# Side-chain changes in a nanobody designed against a CopY family regulator

The starting design was a 121-residue nanobody (VHH), modelled with its three CDR loops and part of its framework against helices and strands of the target. That target was a CopY family transcriptional regulator from Acidobacteriota, possibly a single domain of it. All structures and binding effects described here were computed, not measured.

Target: MPKLKTVDLTRRESQIMEILYRRRRATVEEIRSELPDAPSPSSVRKLLDIMIERGLLTREYDGPRFMYFPAAKPEEARRSALKQLVRTFFDNSPGSAIAALLDMTSAQLSAADYRRLNSLLKRAREEGDEP

Starting design: EVQLVESGGGLVQPGGSLRLSCAASGRTDIIYYLGWFRQAPGKGRELVASITVGRGLTYYPDSVEGRFTISRDNAKRMVYLQMNSLRAEDTAVYYCAAIDKEDPDGIYDYWGQGTQVTVSS

Predicted structure:
Amino acid sequence: MPKLKTVDLTRRESQIMEILYRRRRATVEEIRSELPDAPSPSSVRKLLDIMIERGLLTREYDGPRFMYFPAAKPEEARRSALKQLVRTFFDNSPGSAIAALLDMTSAQLSAADYRRLNSLLKRAREEGDEP
Amino acid sequence: EVQLVESGGGLVQPGGSLRLSCAASGRTDIIYYLGWFRQAPGKGRELVASITVGRGLTYYPDSVEGRFTISRDNAKRMVYLQMNSLRAEDTAVYYCAAIDKEDPDGIYDYWGQGTQVTVSS
């Protein structure tokens, strides 16, 4: 239990995790170049080591240098980010978040997307039906 | 300037063990990563172990995981590679190498002259 601290990320650790999830992999320089204050390479290296020991990151040597990766599966990260987005911007209302997404993207949805959404809504209504 | 000098290479039978040493001198305060590479004839250099100076975080590729152990002694400015269960494919020149903590590229900048390890029956 003490090795899992994803909820307690510092601001810098959160910035690094965002970069790694977006890029899927990055070198020290790629991470450093996207950070707003351009911290020194040694500062970034020290922090990456700490984050590896905390289980937030892994690394592989992909000659001629190390490449860094997020440790948590993308599915878990996606779920956590969506939960936080709904809480932060939609007052914990999933219905409001879904409505906003549909309003923004409905023209991009395929016929298969609509069939899938309809099926999911029907199943959710049957399981959570409150007469 | 950082100087790295390897020692401990030699001839050993398959299944045997060997311990390599790397003495670091000069401006060792700028080193962040230390590593062991090997190069077999006609092949490129391959990282086989790495350790960070500060926290001692190690890395091993699958080819040597469980057989090789990197360690260091800060007081003596030494880095070691313990090689166990040696195989013929471990025959190579072994190099000690280091990354400058401020190198933005993350490339091993400093290299020793190498020490030969030969695994032969």

Numbering is sequential along each chain, without an antibody scheme. CDR1 and CDR2 met the target helix bearing Arg45, Asp49 and Glu53, while CDR3 reached its Ser42, Arg45 and Arg65. Binder Phe37, Leu47, Tyr59 and Tyr108 gathered around Tyr61 on a target strand. Each step changed the binder and was compared with the reference, the best design up to that point.

## Step 1: tyrosine 32 to phenylalanine, proline 104 to lysine, aspartate 105 to serine

These changes came out far behind in the prediction. Binder Tyr32 had rested against target Arg45 and hydrogen-bonded to Asp49, using a hydroxyl that phenylalanine lacks. Replacing proline may also have loosened CDR3, where Asp105 had made a backbone hydrogen bond with target Arg65. No reliable pose emerged, leaving the cause open.

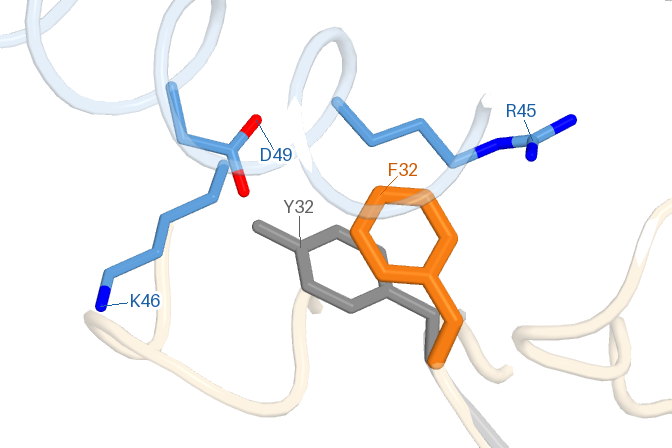
Tyrosine 32 to phenylalanine, overlaid on the reference pose near target Arg45, Lys46 and Asp49, with the old side chain gray, the new one orange and the target blue. The close-ups each come from a single predicted structure, whose polar contacts are dashed; only those that persist from model to model count as bonds in the text.

## Step 2: tyrosine 32 to valine, serine 50 to leucine, lysine 101 to arginine

This variant ranked far lower and could not be placed with confidence. Valine removed the binder's ring beside target Arg45, leucine added bulk where serine had touched target Phe66, and arginine enlarged the residue lying against target Ser42. Their effects could not be separated.

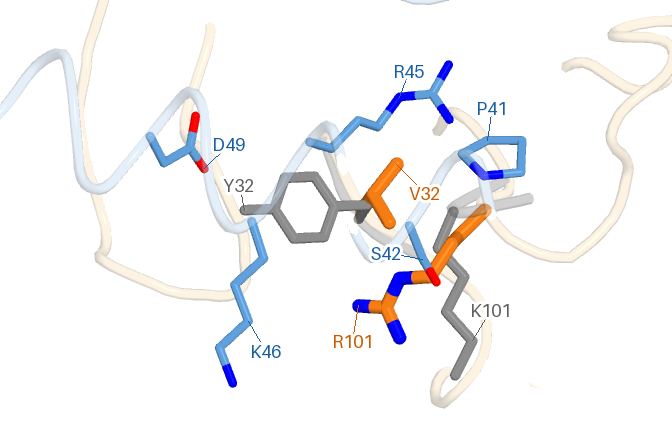
Tyrosine 32 to valine and lysine 101 to arginine, overlaid on the reference pose near target Ser42, Arg45 and Asp49.

## Step 3: tyrosine 32 to asparagine, threonine 52 to tyrosine, aspartate 105 to glutamate

The combination ranked about level and was not kept. Binder Asn32 lost the hydrogen bond to target Asp49, but binder Tyr33 picked one up, and the new Tyr52 packed against the same aspartate. The longer Glu105 formed a salt bridge with target Arg65. Gains and losses may have cancelled.

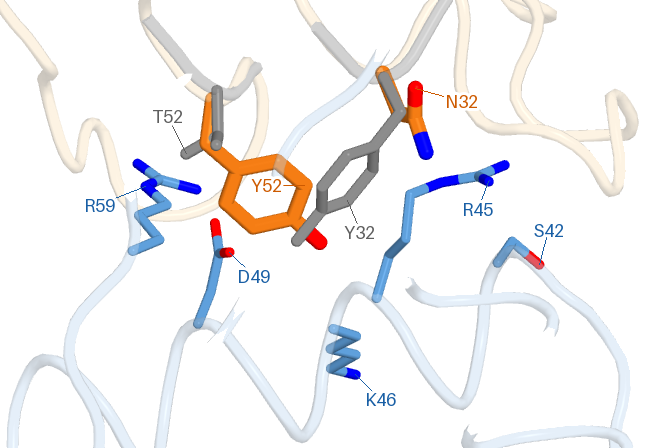
Tyrosine 32 to asparagine and threonine 52 to tyrosine, with target Arg45, Asp49 and Arg59.

## Step 4: tyrosine 32 to tryptophan, leucine 57 to threonine, tyrosine 59 to proline

The prediction put this set far behind. Binder Trp32 still hydrogen-bonded to target Asp49, but Thr57 gave up leucine's packing on target Asp49, Ile52 and Glu53. Binder Pro59 lost tyrosine's contacts with target Glu60, Tyr61 and Phe66, including a hydrogen bond to the Tyr61 backbone. These CDR2 losses seemed the likelier cause.

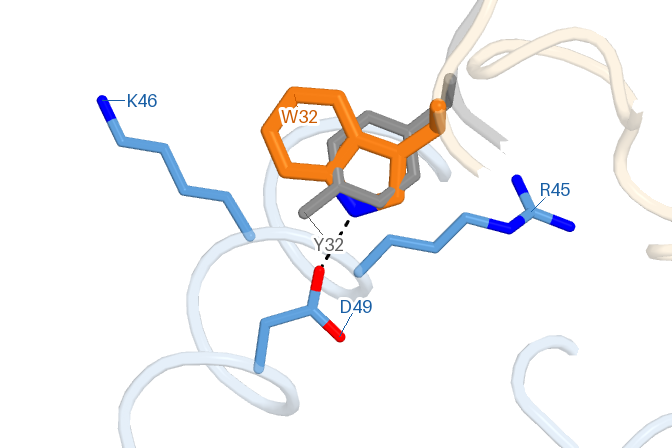
Tyrosine 32 to tryptophan, with target Arg45, Lys46 and Asp49.

## Step 5: tyrosine 32 to isoleucine, isoleucine 107 to tyrosine, tyrosine 108 to glutamate

These changes ranked far lower, with no dependable pose. Isoleucine could not hydrogen-bond to target Asp49, and Tyr107 enlarged a binder residue that had only grazed target Pro64 and Arg65. Glu108 put a charge where a ring had packed against target Tyr61, plausibly a poor match.

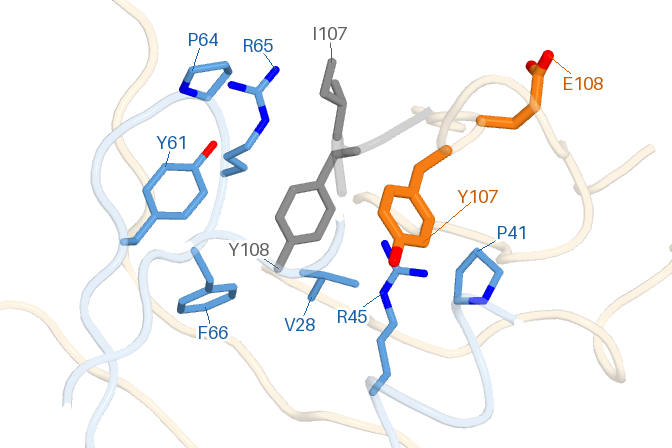
Isoleucine 107 to tyrosine and tyrosine 108 to glutamate, overlaid on the reference pose near target Tyr61, Pro64, Arg65 and Phe66.

## Step 6: glutamate 102 to tryptophan

On its own, this change came out far behind in the prediction. The binder's glutamate had hydrogen-bonded to target Ser42. The variant's placement was uncertain, but a bulky ring may have been unsuited to this small polar site.

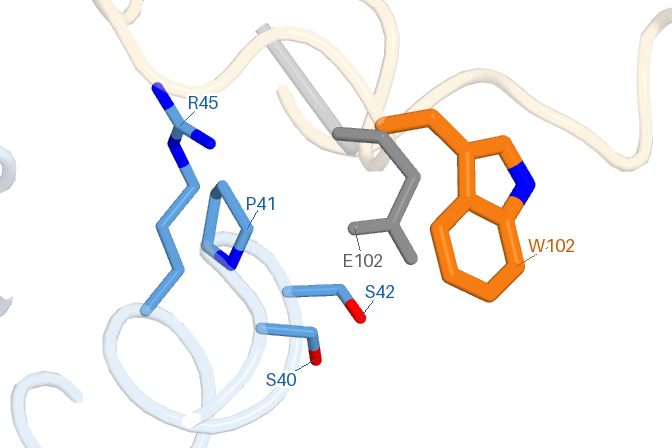
Glutamate 102 to tryptophan, overlaid on the reference pose near target Ser40, Pro41, Ser42 and Arg45.

## Step 7: isoleucine 99 to serine

The serine variant ranked far lower and yielded no trustworthy pose. Binder Ile99 had only brushed target Arg45, so direct contacts did not explain the drop. Its bulk may have supported the shape of CDR3.

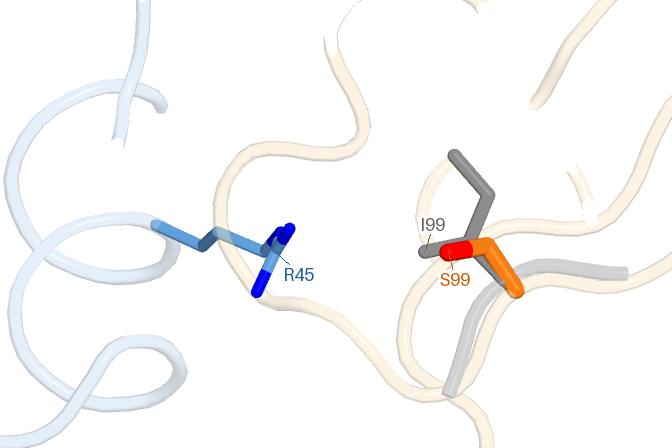
Isoleucine 99 to serine, overlaid on the reference pose near target Arg45.

## Step 8: serine 50 to leucine, threonine 52 to arginine, threonine 58 to glutamate

Together these fell far behind in the prediction, without a settled pose. Binder Ser50 had lain against target Phe66, and both threonines had lightly touched target Arg59. Larger side chains may have crowded this area. Leu50 also appeared in step 2 but was never tested alone.

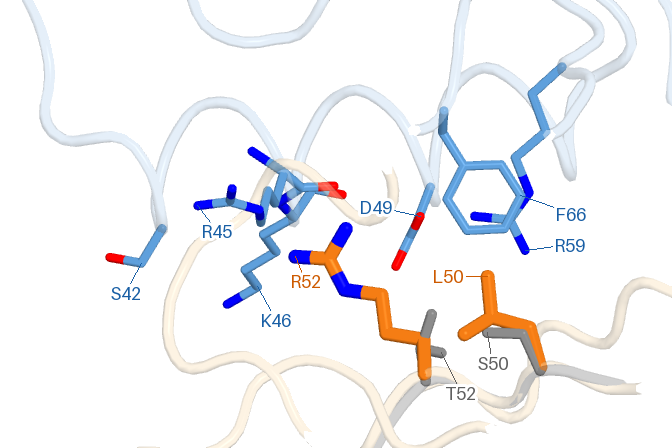
Serine 50 to leucine and threonine 52 to arginine, overlaid on the reference pose near target Asp49, Arg59 and Phe66.

## Step 9: lysine 101 to leucine

Leucine ranked about the same, so the starting design remained the reference. Binder Leu101 kept the packing on target Ser42 and the backbone hydrogen bond to Arg45. It added contact with target Lys46 but lost the backbone bond to Ser42. Lysine's charge appeared dispensable.

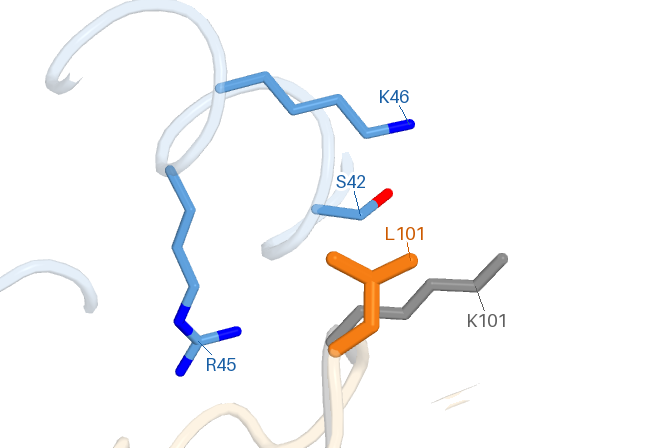
Lysine 101 to leucine, with target Ser42, Arg45 and Lys46.

## Step 10: tyrosine 32 to histidine, lysine 101 to alanine, tyrosine 108 to phenylalanine

This set came out ahead in the prediction and became the reference. Binder His32 preserved the packing on target Arg45 and the hydrogen bond to Asp49 with a smaller ring. Ala101 kept the backbone bond to target Ser42 while removing a positive charge near Arg45 and Lys46.

Binder Phe108 packed on target Phe66 as well as Tyr61. Binder Ile99 also reached target Phe66, and binder Thr58 and Tyr59 engaged target Arg59. Fuller coverage of the strands may have helped, although no single change could be credited.

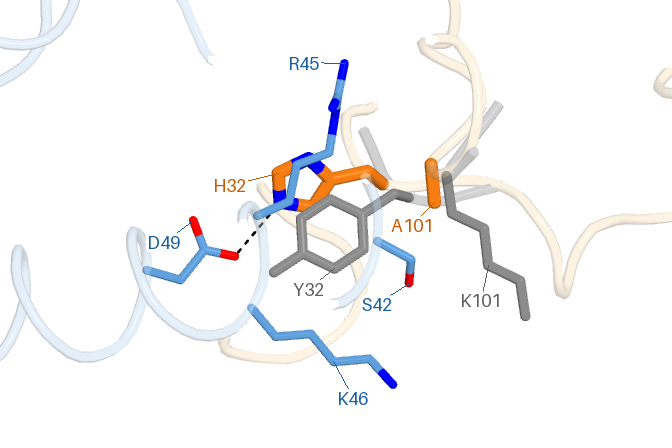
Tyrosine 32 to histidine and lysine 101 to alanine, with target Ser42, Arg45, Lys46 and Asp49.

## Step 11: arginine 55 to isoleucine

The change left the ranking about even and was set aside. Binder Ile55 still packed on target Asp49 and Glu53, but lost arginine's salt bridge to Glu53 and its contact with Ile50. New packing of binder Tyr33 and Leu57 on target Arg59 may have compensated.

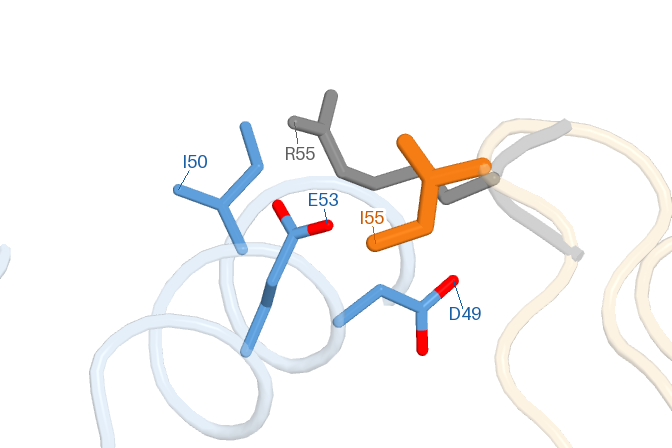
Arginine 55 to isoleucine, with target Asp49, Ile50 and Glu53.

## Step 12: tyrosine 33 to glutamate

Glutamate ranked higher and was carried into the new reference. Binder Tyr33 had hydrogen-bonded to target Arg59; Glu33 made a salt bridge there while still packing on target Phe66. The charge pairing probably outweighed the loss of contacts between binder Leu57 and target Glu53, and between binder Thr58 and target Arg59.

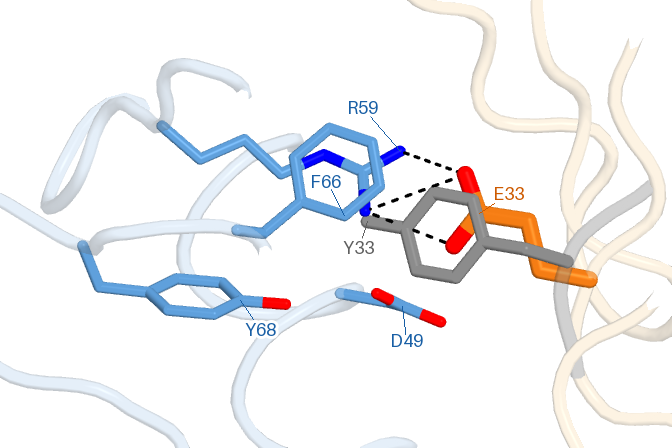
Tyrosine 33 to glutamate, with target Asp49, Arg59, Phe66 and Tyr68.

## Step 13: leucine 57 to valine

Valine finished roughly level in the prediction and was not retained. Binder Val57 kept the packing on target Asp49 and Ile52 and added Glu53, while binder Thr52 gained a hydrogen bond to target Asp49. A smaller hydrophobic side chain apparently sufficed.

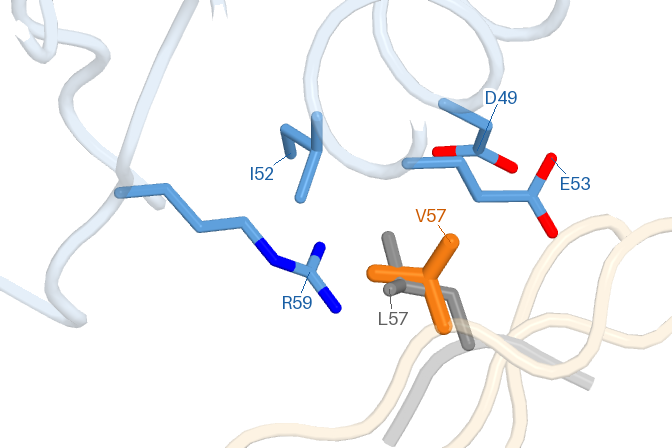
Leucine 57 to valine, with target Asp49, Ile52, Glu53 and Arg59.

## Step 14: leucine 57 to arginine, tyrosine 59 to valine, aspartate 103 to glutamate

This combination ranked far lower. Binder Arg57 traded packing on target Asp49 for Glu53, and His32 lost its hydrogen bond to that aspartate. Binder Glu103 preserved the backbone bond with target Arg45. Binder Val59 kept only target Phe66, losing Arg59, Glu60 and Tyr61. As in step 4, lost strand contacts were a plausible cause, but position 57 had changed both times too.

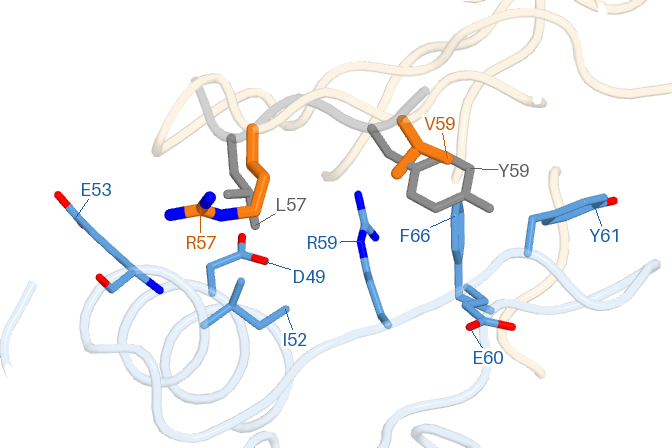
Tyrosine 59 to valine and leucine 57 to arginine, with target Ile52, Glu53, Tyr61 and Phe66.

## Step 15: isoleucine 99 to glutamine

Glutamine came out neither clearly ahead nor behind, and the reference stood. Binder Gln99 exchanged packing on target Phe66 for packing and a hydrogen bond with target Arg45. Alongside serine's result in an earlier background, this suggested that size mattered more than hydrophobicity here.

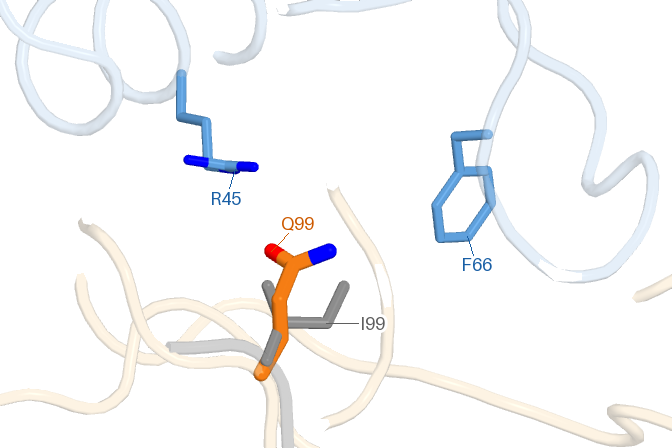
Isoleucine 99 to glutamine, with target Arg45 and Phe66.

## The final design

The best design was that of step 12, combining His32, Glu33, Ala101 and Phe108. It ranked far higher than the start, and its interface was predicted with confidence.

Final design: EVQLVESGGGLVQPGGSLRLSCAASGRTDIIHELGWFRQAPGKGRELVASITVGRGLTYYPDSVEGRFTISRDNAKRMVYLQMNSLRAEDTAVYYCAAIDAEDPDGIFDYWGQGTQVTVSS

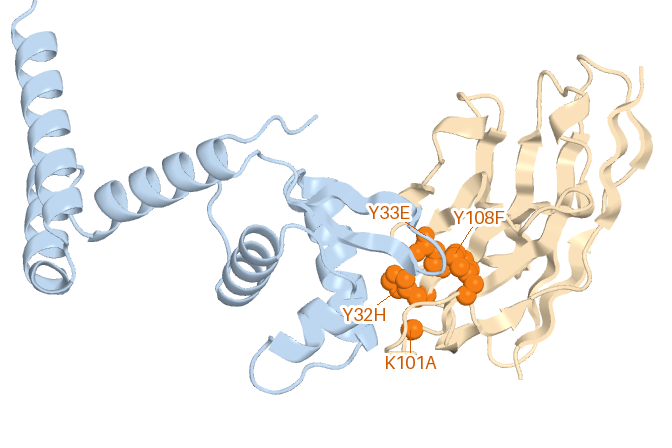
The final complex, with the target pale blue, the binder pale orange and side chains that differ from the start as orange spheres.

## What the predictions favored

On the target's strands, the predictions favored an acidic binder residue 33 opposite Arg59. They also favored covering target Tyr61 and Phe66 with aromatic and hydrophobic side chains, supplied by binder Phe37, Leu47, Tyr59, Ile99 and Phe108.

Along the target helix, the preferred design used a hydrogen-bonding ring at binder position 32, against target Arg45 and Asp49, and leucine at 57, against target Ile52. Valine served about as well at 57, and the salt bridge from binder Arg55 appeared optional. CDR3 held target Ser42, Arg45 and Arg65 largely through backbone hydrogen bonds, with alanine sufficient at binder position 101.

The clearest binder changes to avoid were tryptophan at 102 and serine at 99, each far behind on its own. Removing the ring at 59 or 108, or placing leucine at 50, was also disfavored, though only in combination with other changes.